# Nanobody swaps against a bacterial ACT domain protein

A methionine at the end of a helix was the landmark of this site on a bacterial ACT domain-containing protein. Around it lay hydrophobic side chains, a glutamate on another helix and a loop arginine. The structures and binding effects here were a prediction model's plausible guesses, and none was measured.

Target sequence: MFKIMKLKQLAFVVPNRVGLLSELTTFLANGKINIEALCAYGRGPEGVFMIVTDNNAKAKKILTQMGAEVKTEEVIAVELPNRPGQLQKVARKVSEADVDIQYVYVSPAKGRMTVVFKTADDKKILRALKK

Starting nanobody: QVQLVESGGGLVQAGGSLRLSCAASGIIFSLYDMAWYRQDPGKQRALVARISSLGNTYYDDSVKGRFTISRDNAKNTVHLQMNSLKPEDTAVYYCNAGLPLSTREYWGQGTQVTVSS

Here is the predicted structure of the unmutated complex.
């Protein structure tokens, strides 16, 4: 039913400014890197970023060269039909397994969506969703 | 060791022009955002103009249309062309350098610009 994957994301916090996203995405585009999922938000003087790319090693190298302190993190991705109620089914299973979710973001596509979970216990969420 | 050395300051009459230069060493210059700041007595340094490593420019509203920032990556220099100078442009001007995604900054020693009426 659910397609479950372990993925790696890049996470970093940098000084926030107007044009930050435009310049950051230009650095990656110049490196021929495709962003497959992104969550970014402002937090006062900081810009907070989580990205999944088609070449995280190269992306990390570029971002580090530009001054960012970049973490590579494991996340759990779940591929679902992009229809009402589909995320609710996953959220119910995660809640019933007593999994502590740090954050979630969604990357929709035609007919499908990818839901990315950052948790403290990836094994727990994997077991909950495979049953 | 990172060094930023400014030149081109001085005394000029209102309506005149000056060209500030900043020579950088100890960095891979093409990767850095470069900027000019000014400092009035008793005040914090304020951004005047910035040129990113990608060549994008920003100007404070008070200098738009009068000042032009440029960079020469082959010579490791950044310049500020200051035209139509006004007495209120009088300040110490500082060269500034930083990587685009870092909070770490480097500063020159400053150069005095004085515009007389």
């Amino acid at each position: 039913m659910f397609k479950i994957m372990k993925l790696k994301q890049l996470a970093f916090v940098v000084p926030n400014r107007v044009g930050l996203l435009s310049e950051l995405t230009t650095f990656l585009a110049n490196g021929k890197i495709n962003i497959e999922a992104l969550c970014a938000y402002g937090r006062g003087p900081e810009g907070v970023f989580m990205i999944v790319t088609d070449n995280n090693a190269k992306a990390k190298k570029i971002l580090t060269q530009m001054g960012a302190e970049v973490k590579t993190e494991e996340v759990i991705a779940v591929e679902l039909p992009n229809r009402p109620g589909q995320l609710q089914k996953v959220a119910r299973k995660v809640s019933e397994a007593d999994v502590d979710i740090q954050y979630v973001y969604v990357s929709p596509a035609k007919g499908r969506m990818t839901v990315v979970f950052k948790t403290a216990d990836d094994k727990k969420i994997l077991r909950a969703l495979k049953k | 060791q990172v060094q930023l050395v400014e030149s081109g300051g001085g005394l000029v009459q209102a309506g005149g022009s000056l060209r500030l230069s900043c020579a950088a060493s100890g960095i891979i210059f093409s990767l850095y955002d470069m900027a000019w700041y000014r400092q009035d007595p008793g005040k914090q340094r304020a951004l005047v103009a910035r040129i990113s490593s990608l060549g994008n420019t920003y100007y404070d509203d008070s200098v738009k249309g009068r000042f032009t920032i440029s960079r020469d990556n082959a010579k490791n220099t950044v310049h500020l062309q200051m035209n139509s100078l006004k007495p209120e442009d009088t300040a110490v001007y500082y060269c500034n350098a930083g990587l685009p995604l870092s909070t770490r900054e480097y500063w020159g020693q400053g150069t005095q610009v004085t515009v007389s009426s």

Numbering runs sequentially along each chain, with no antibody scheme. Each mutant was compared with the baseline, the best design up to that point.

## CDR3 along the hydrophobic surface

In the predictions, p.Leu101Ile appeared to compromise binding severely. The binder's Leu101 had nestled against target Val14, Leu63, Met66, Gly67 and Ala68, sharing a backbone hydrogen bond with Met66. Isoleucine gave no reliable complex, suggesting that shape mattered as well as hydrophobicity.

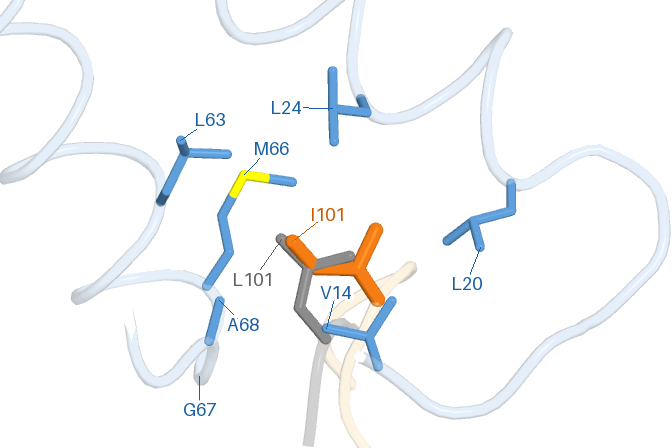
The p.Leu101Ile swap, old side chain gray and new orange, with target residues including Val14, Leu63 and Met66 in blue. Dashes in these pictures mark polar contacts in a single prediction; the discussion ignores those that don't recur across predictions.

The p.Thr103Phe swap likely made a far tighter binder, as modelled. Threonine had reached only target Pro15, whereas phenylalanine covered Val13, Val14, Pro15 and Glu46, presumably burying more surface. Although binder Leu101 lost touch with target Gly67, this became the baseline.

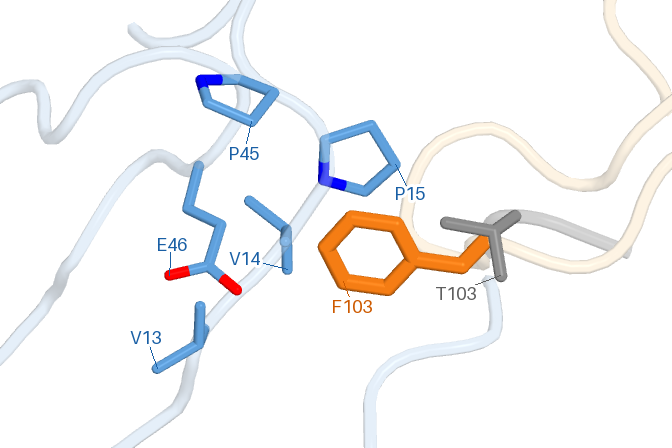
The p.Thr103Phe swap beside target Val13, Val14, Pro15 and Glu46.

Next to that baseline, p.Leu101Met was predicted to bind worse. Methionine kept leucine's contacts, which now included target Leu24, so the cause was unclear. Elsewhere, binder Asn56 lost its hydrogen bond to target Glu23, and binder Arg50 approached the target's similarly charged Arg17.

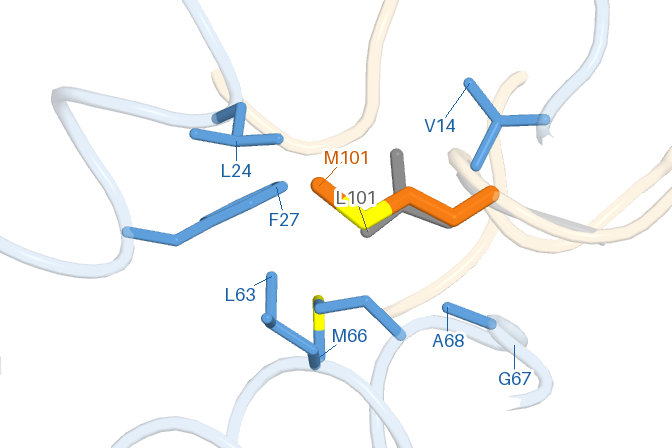
The p.Leu101Met swap among target Val14, Leu24, Leu63 and Met66.

## CDR3 and the neighbouring loops

Under p.Leu54Tyr, p.Leu101Val and p.Ser102Tyr, the computed interface became far weaker. Binder Leu54 had rested on target Glu23, Thr26 and Phe27, and binder Ser102 on Gly67. The mutant could not be placed reliably. Valine may have underfilled Leu101's space, but either tyrosine could also have interfered.

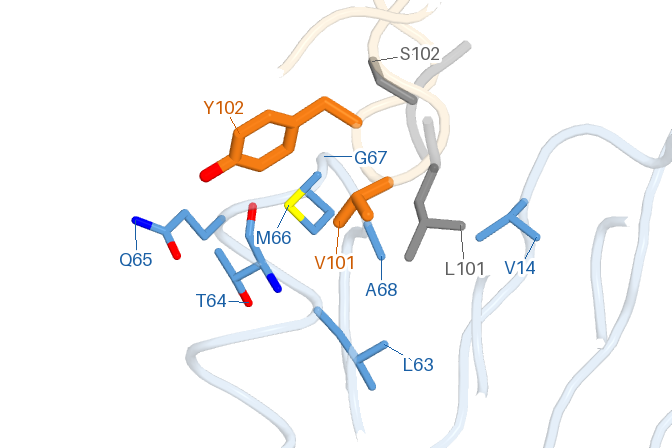
The p.Leu101Val and p.Ser102Tyr swaps, overlaid on the earlier pose, near target Leu63, Met66 and Gly67.

Together, p.Leu31Lys, p.Asn56Lys and p.Pro100Leu appeared to boost predicted binding. Pro100 had touched target Phe27 and Met66, with a backbone hydrogen bond to Arg17; leucine instead lay against Leu20, Glu23 and Met66. Lys31 lost a marginal contact with target Met66, and Lys56 only grazed Glu23, which asparagine had hydrogen-bonded.

All three swaps were carried forward, with no way to credit one alone. In this baseline, binder Tyr58 settled onto target Val18 and Gly19, while target Arg17 formed a salt bridge with binder Asp33 and sat near binder Arg50.

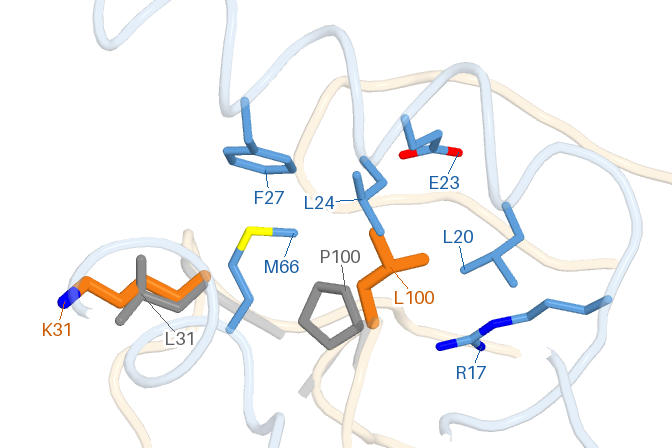
The p.Pro100Leu and p.Leu31Lys swaps with target Leu20, Glu23 and Met66.

Combining p.Ser52Thr, p.Leu100Ile and p.Leu101Arg likely gave a far looser binder, by prediction. Binder Ser52 had hydrogen-bonded to target Glu23, and both leucines had lain against Met66. No dependable complex emerged. Arginine's charge in hydrophobic surroundings was a plausible but unisolated cause.

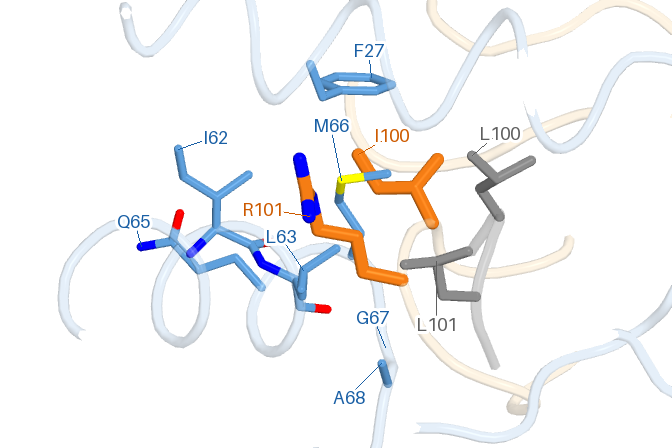
The p.Leu101Arg and p.Leu100Ile swaps, overlaid on the earlier pose, near target Phe27, Leu63 and Met66.

Against the baseline, the mutant with p.Ser52Asp, p.Lys56Asn and p.Leu101Phe was expected to bind far worse. Its placement was uncertain. Aspartate could have repelled serine's former partner, target Glu23, and phenylalanine could have crowded leucine's niche. Restoring Asn56 did not rescue the combination.

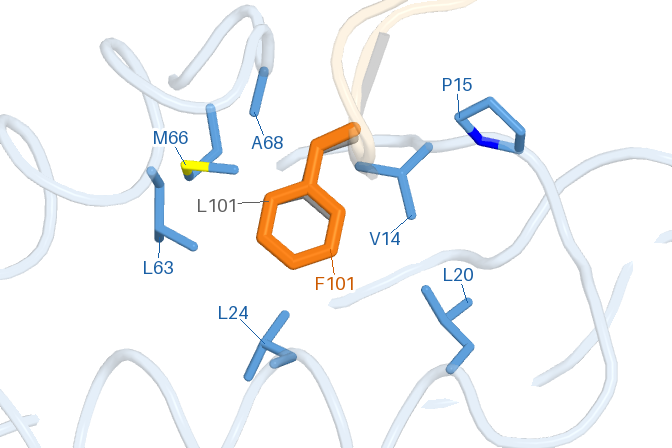
The p.Leu101Phe swap among target Val14, Leu24, Leu63 and Met66.

## The strand around target Pro15

In the modelling, p.Phe103Val appeared to compromise binding badly. Valine kept only target Pro15, losing Val13, Val14 and Glu46. The similarly sized threonine had behaved the same way, suggesting that hydrophobicity without reach was insufficient here.

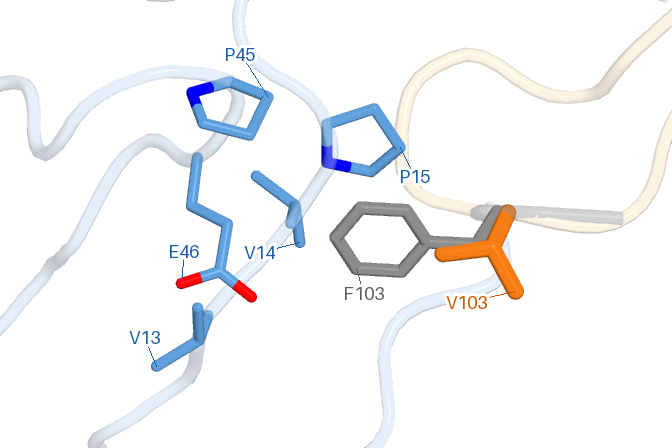
The p.Phe103Val swap beside target Val13, Val14, Pro15 and Glu46.

## Target Glu23 and the rim at Gly67

With p.Ser52Leu, the nanobody was predicted to become a much looser binder. Leucine touched target Glu23 but had no hydroxyl to donate serine's hydrogen bond. Binder Tyr58 also lost its own hydrogen bond to Glu23 and its contacts with Val18 and Gly19.

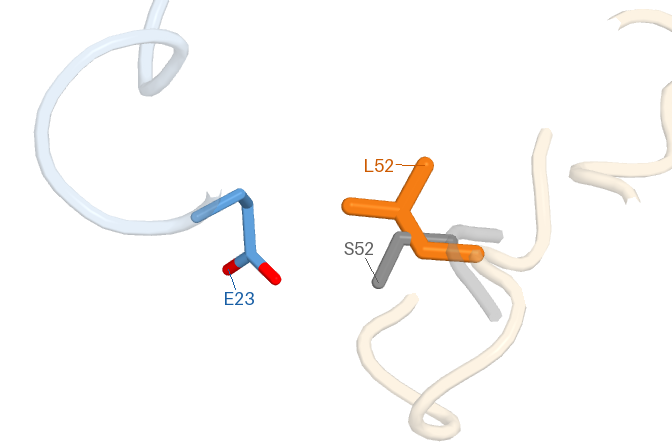
The p.Ser52Leu swap facing target Glu23.

Compared with the baseline, p.Ser52Asn, p.Leu54Phe and p.Leu99Arg together bound far worse in the model. Asn52 merely brushed target Glu23, Phe54 retained only Phe27, and binder Tyr58 left Val18 and Gly19. Arg99 kept leucine's contacts with target Met66 and Gly67 and added a hydrogen bond to the Gln65 backbone, apparently too little compensation.

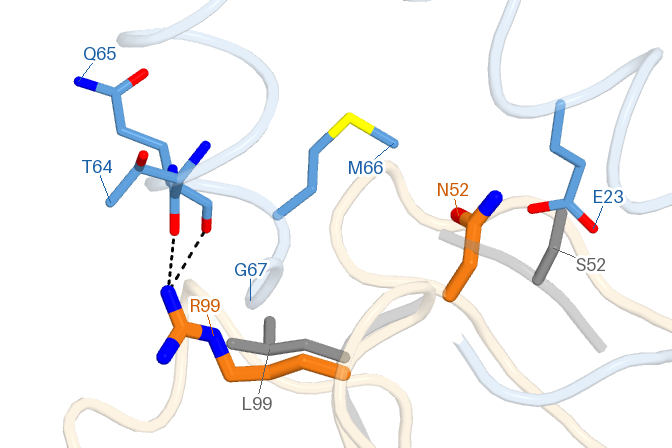
The p.Leu99Arg and p.Ser52Asn swaps with target Glu23, Gln65 and Met66.

Under p.Leu99Arg alone, the predicted interface also became far weaker. Arginine again bonded to the target's Gln65 backbone and touched Met66, but lost Gly67. Stripping water from a charged group may have cost more than the new bond returned.

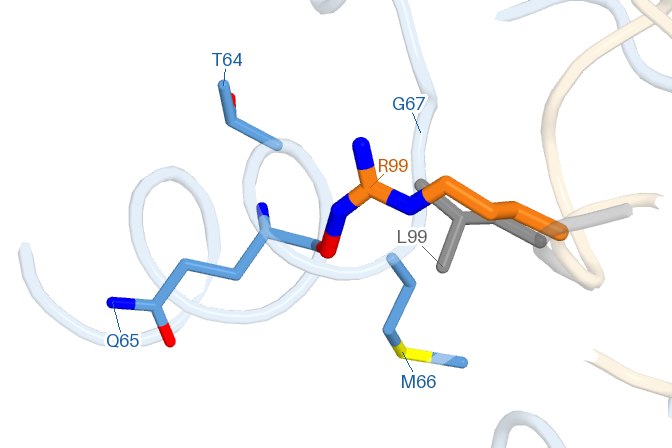
The p.Leu99Arg swap beside target Gln65, Met66 and Gly67.

By computation, p.Tyr58Asn appeared to impair binding greatly. Tyrosine had laid its ring on target Val18 and Gly19 while hydrogen-bonding to Glu23; asparagine made no lasting contact. Binder Ser52 lost its Glu23 bond too, suggesting that the two hydroxyl residues supported each other.

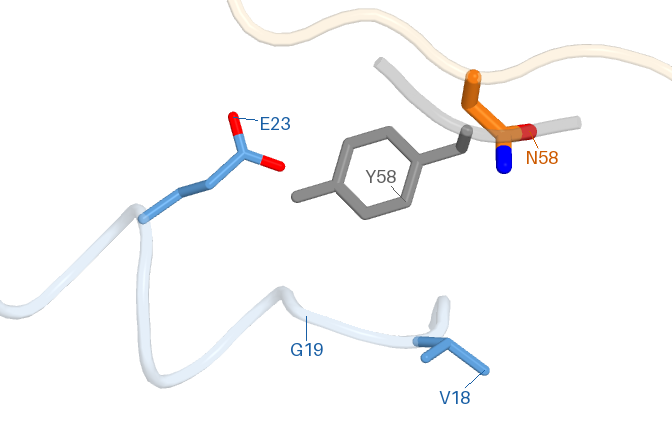
The p.Tyr58Asn swap near target Val18, Gly19 and Glu23.

## The target's Arg17 loop and its surroundings

The combination of p.Asp33Gln, p.Leu54Tyr and p.Leu99Ile likely loosened modelled binding a great deal. No trustworthy arrangement emerged. Glutamine removed the charge that had paired with target Arg17, while the other swaps reshaped side chains facing Phe27 and Met66, so blame could not be assigned.

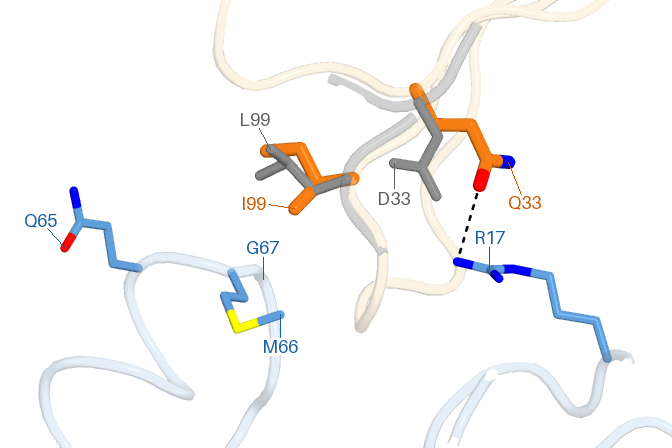
The p.Leu99Ile and p.Asp33Gln swaps with target Arg17, Met66 and Gly67.

Next to the baseline, the mutant carrying p.Lys56Arg, p.Tyr58His and p.Phe103Tyr was predicted to bind far worse. Arg56 gained hydrogen bonds to target Ser22 and Thr26. Tyr103 bonded to the target's Val14 backbone but lost Val13 and Glu46, and His58 held no stable contact. Those losses seemingly outweighed both the new bonds and some extra packing by binder Leu100 and Leu101.

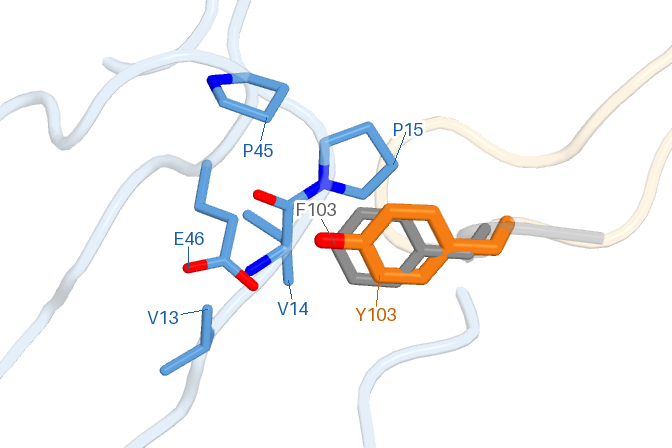
The p.Phe103Tyr swap beside target Val13, Val14, Pro15 and Glu46.

Under p.Tyr58Ile, the computed interface became much weaker. Isoleucine only skimmed target Val18, giving up Gly19 and the Glu23 hydrogen bond. Like asparagine and histidine, it probably lacked the length to span loop and helix.

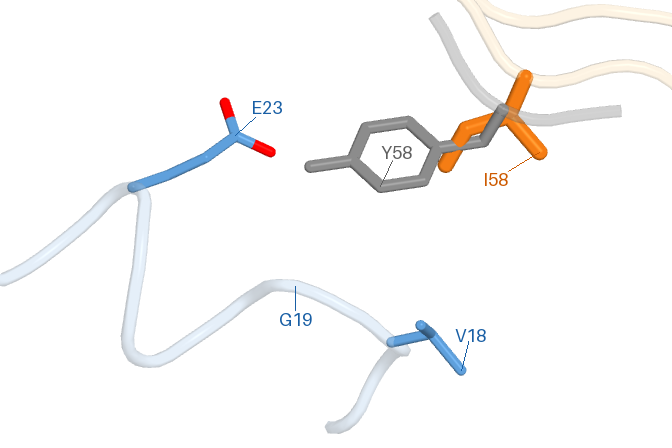
The p.Tyr58Ile swap near target Val18, Gly19 and Glu23.

## From target Met66 across to Arg17

In the predictions, p.Leu99Phe appeared to undermine binding severely. Leucine had rested on target Met66 and Gly67, whereas this mutant found no convincing placement. The rigid ring may have fitted poorly, though no contacts were available to confirm that.

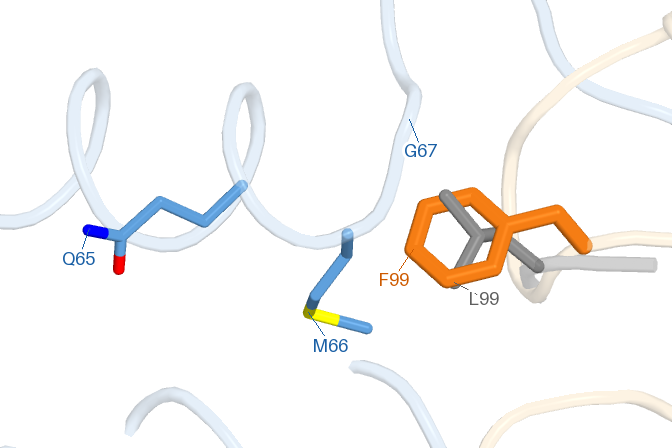
The p.Leu99Phe swap beside target Gln65, Met66 and Gly67.

The p.Leu100Phe swap likely made a looser binder, as computed. Phenylalanine kept target Leu20 and Glu23, added Leu24 and Phe27, and traded packing against Met66 for a backbone hydrogen bond with it. These contacts did not readily explain the decline.

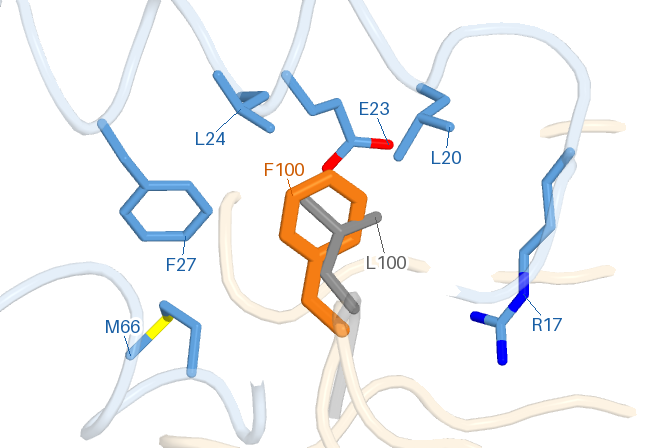
The p.Leu100Phe swap among target Leu20, Leu24, Phe27 and Met66.

Relative to the baseline, p.Asp33Ser was expected to bind worse. Aspartate had formed a salt bridge with target Arg17, which the short, neutral serine scarcely reached. The acid may also have eased repulsion between that arginine and binder Arg50.

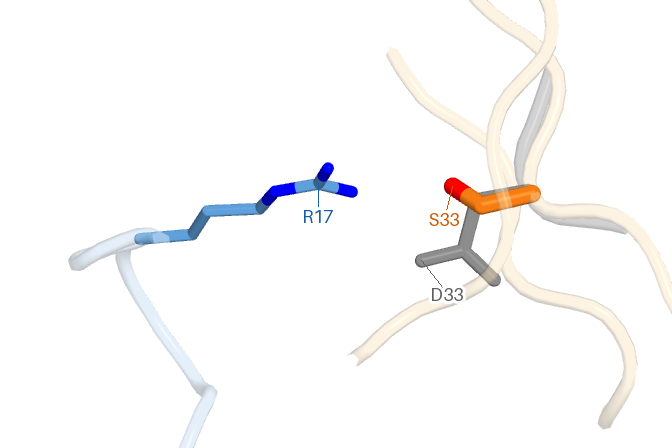
The p.Asp33Ser swap facing target Arg17.

## The interface as a whole

The best design carried p.Leu31Lys, p.Asn56Lys, p.Pro100Leu and p.Thr103Phe, and was predicted to bind far better than the starting nanobody, with a confidently modelled interface.

Final nanobody: QVQLVESGGGLVQAGGSLRLSCAASGIIFSKYDMAWYRQDPGKQRALVARISSLGKTYYDDSVKGRFTISRDNAKNTVHLQMNSLKPEDTAVYYCNAGLLLSFREYWGQGTQVTVSS

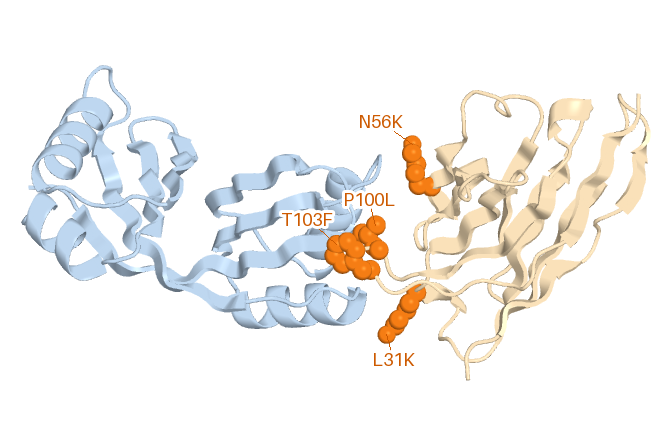
The final complex, target pale blue and binder pale orange, with side chains that differ from the start as orange spheres.

The predictions favored a hydrophobic CDR3. Phenylalanine at binder position 103, spread over the target's Val13 to Pro15 strand, gave the clearest single gain. Leucines at 99, 100 and 101 gathered around target Met66, and Leu54 in CDR2 lay against target Thr26 and Phe27. For the target's charges, the predictions favored a small hydroxyl at Ser52 and a long aromatic one at Tyr58, both bonding to Glu23, plus an acid at 33 opposite Arg17.

They disfavored small residues at 103, isoleucine or methionine at 101, phenylalanine at 99 or 100, arginine at 99, and removal of the partners for Glu23 or Arg17. Extra hydrogen bonds did not rescue mutants that gave up existing packing.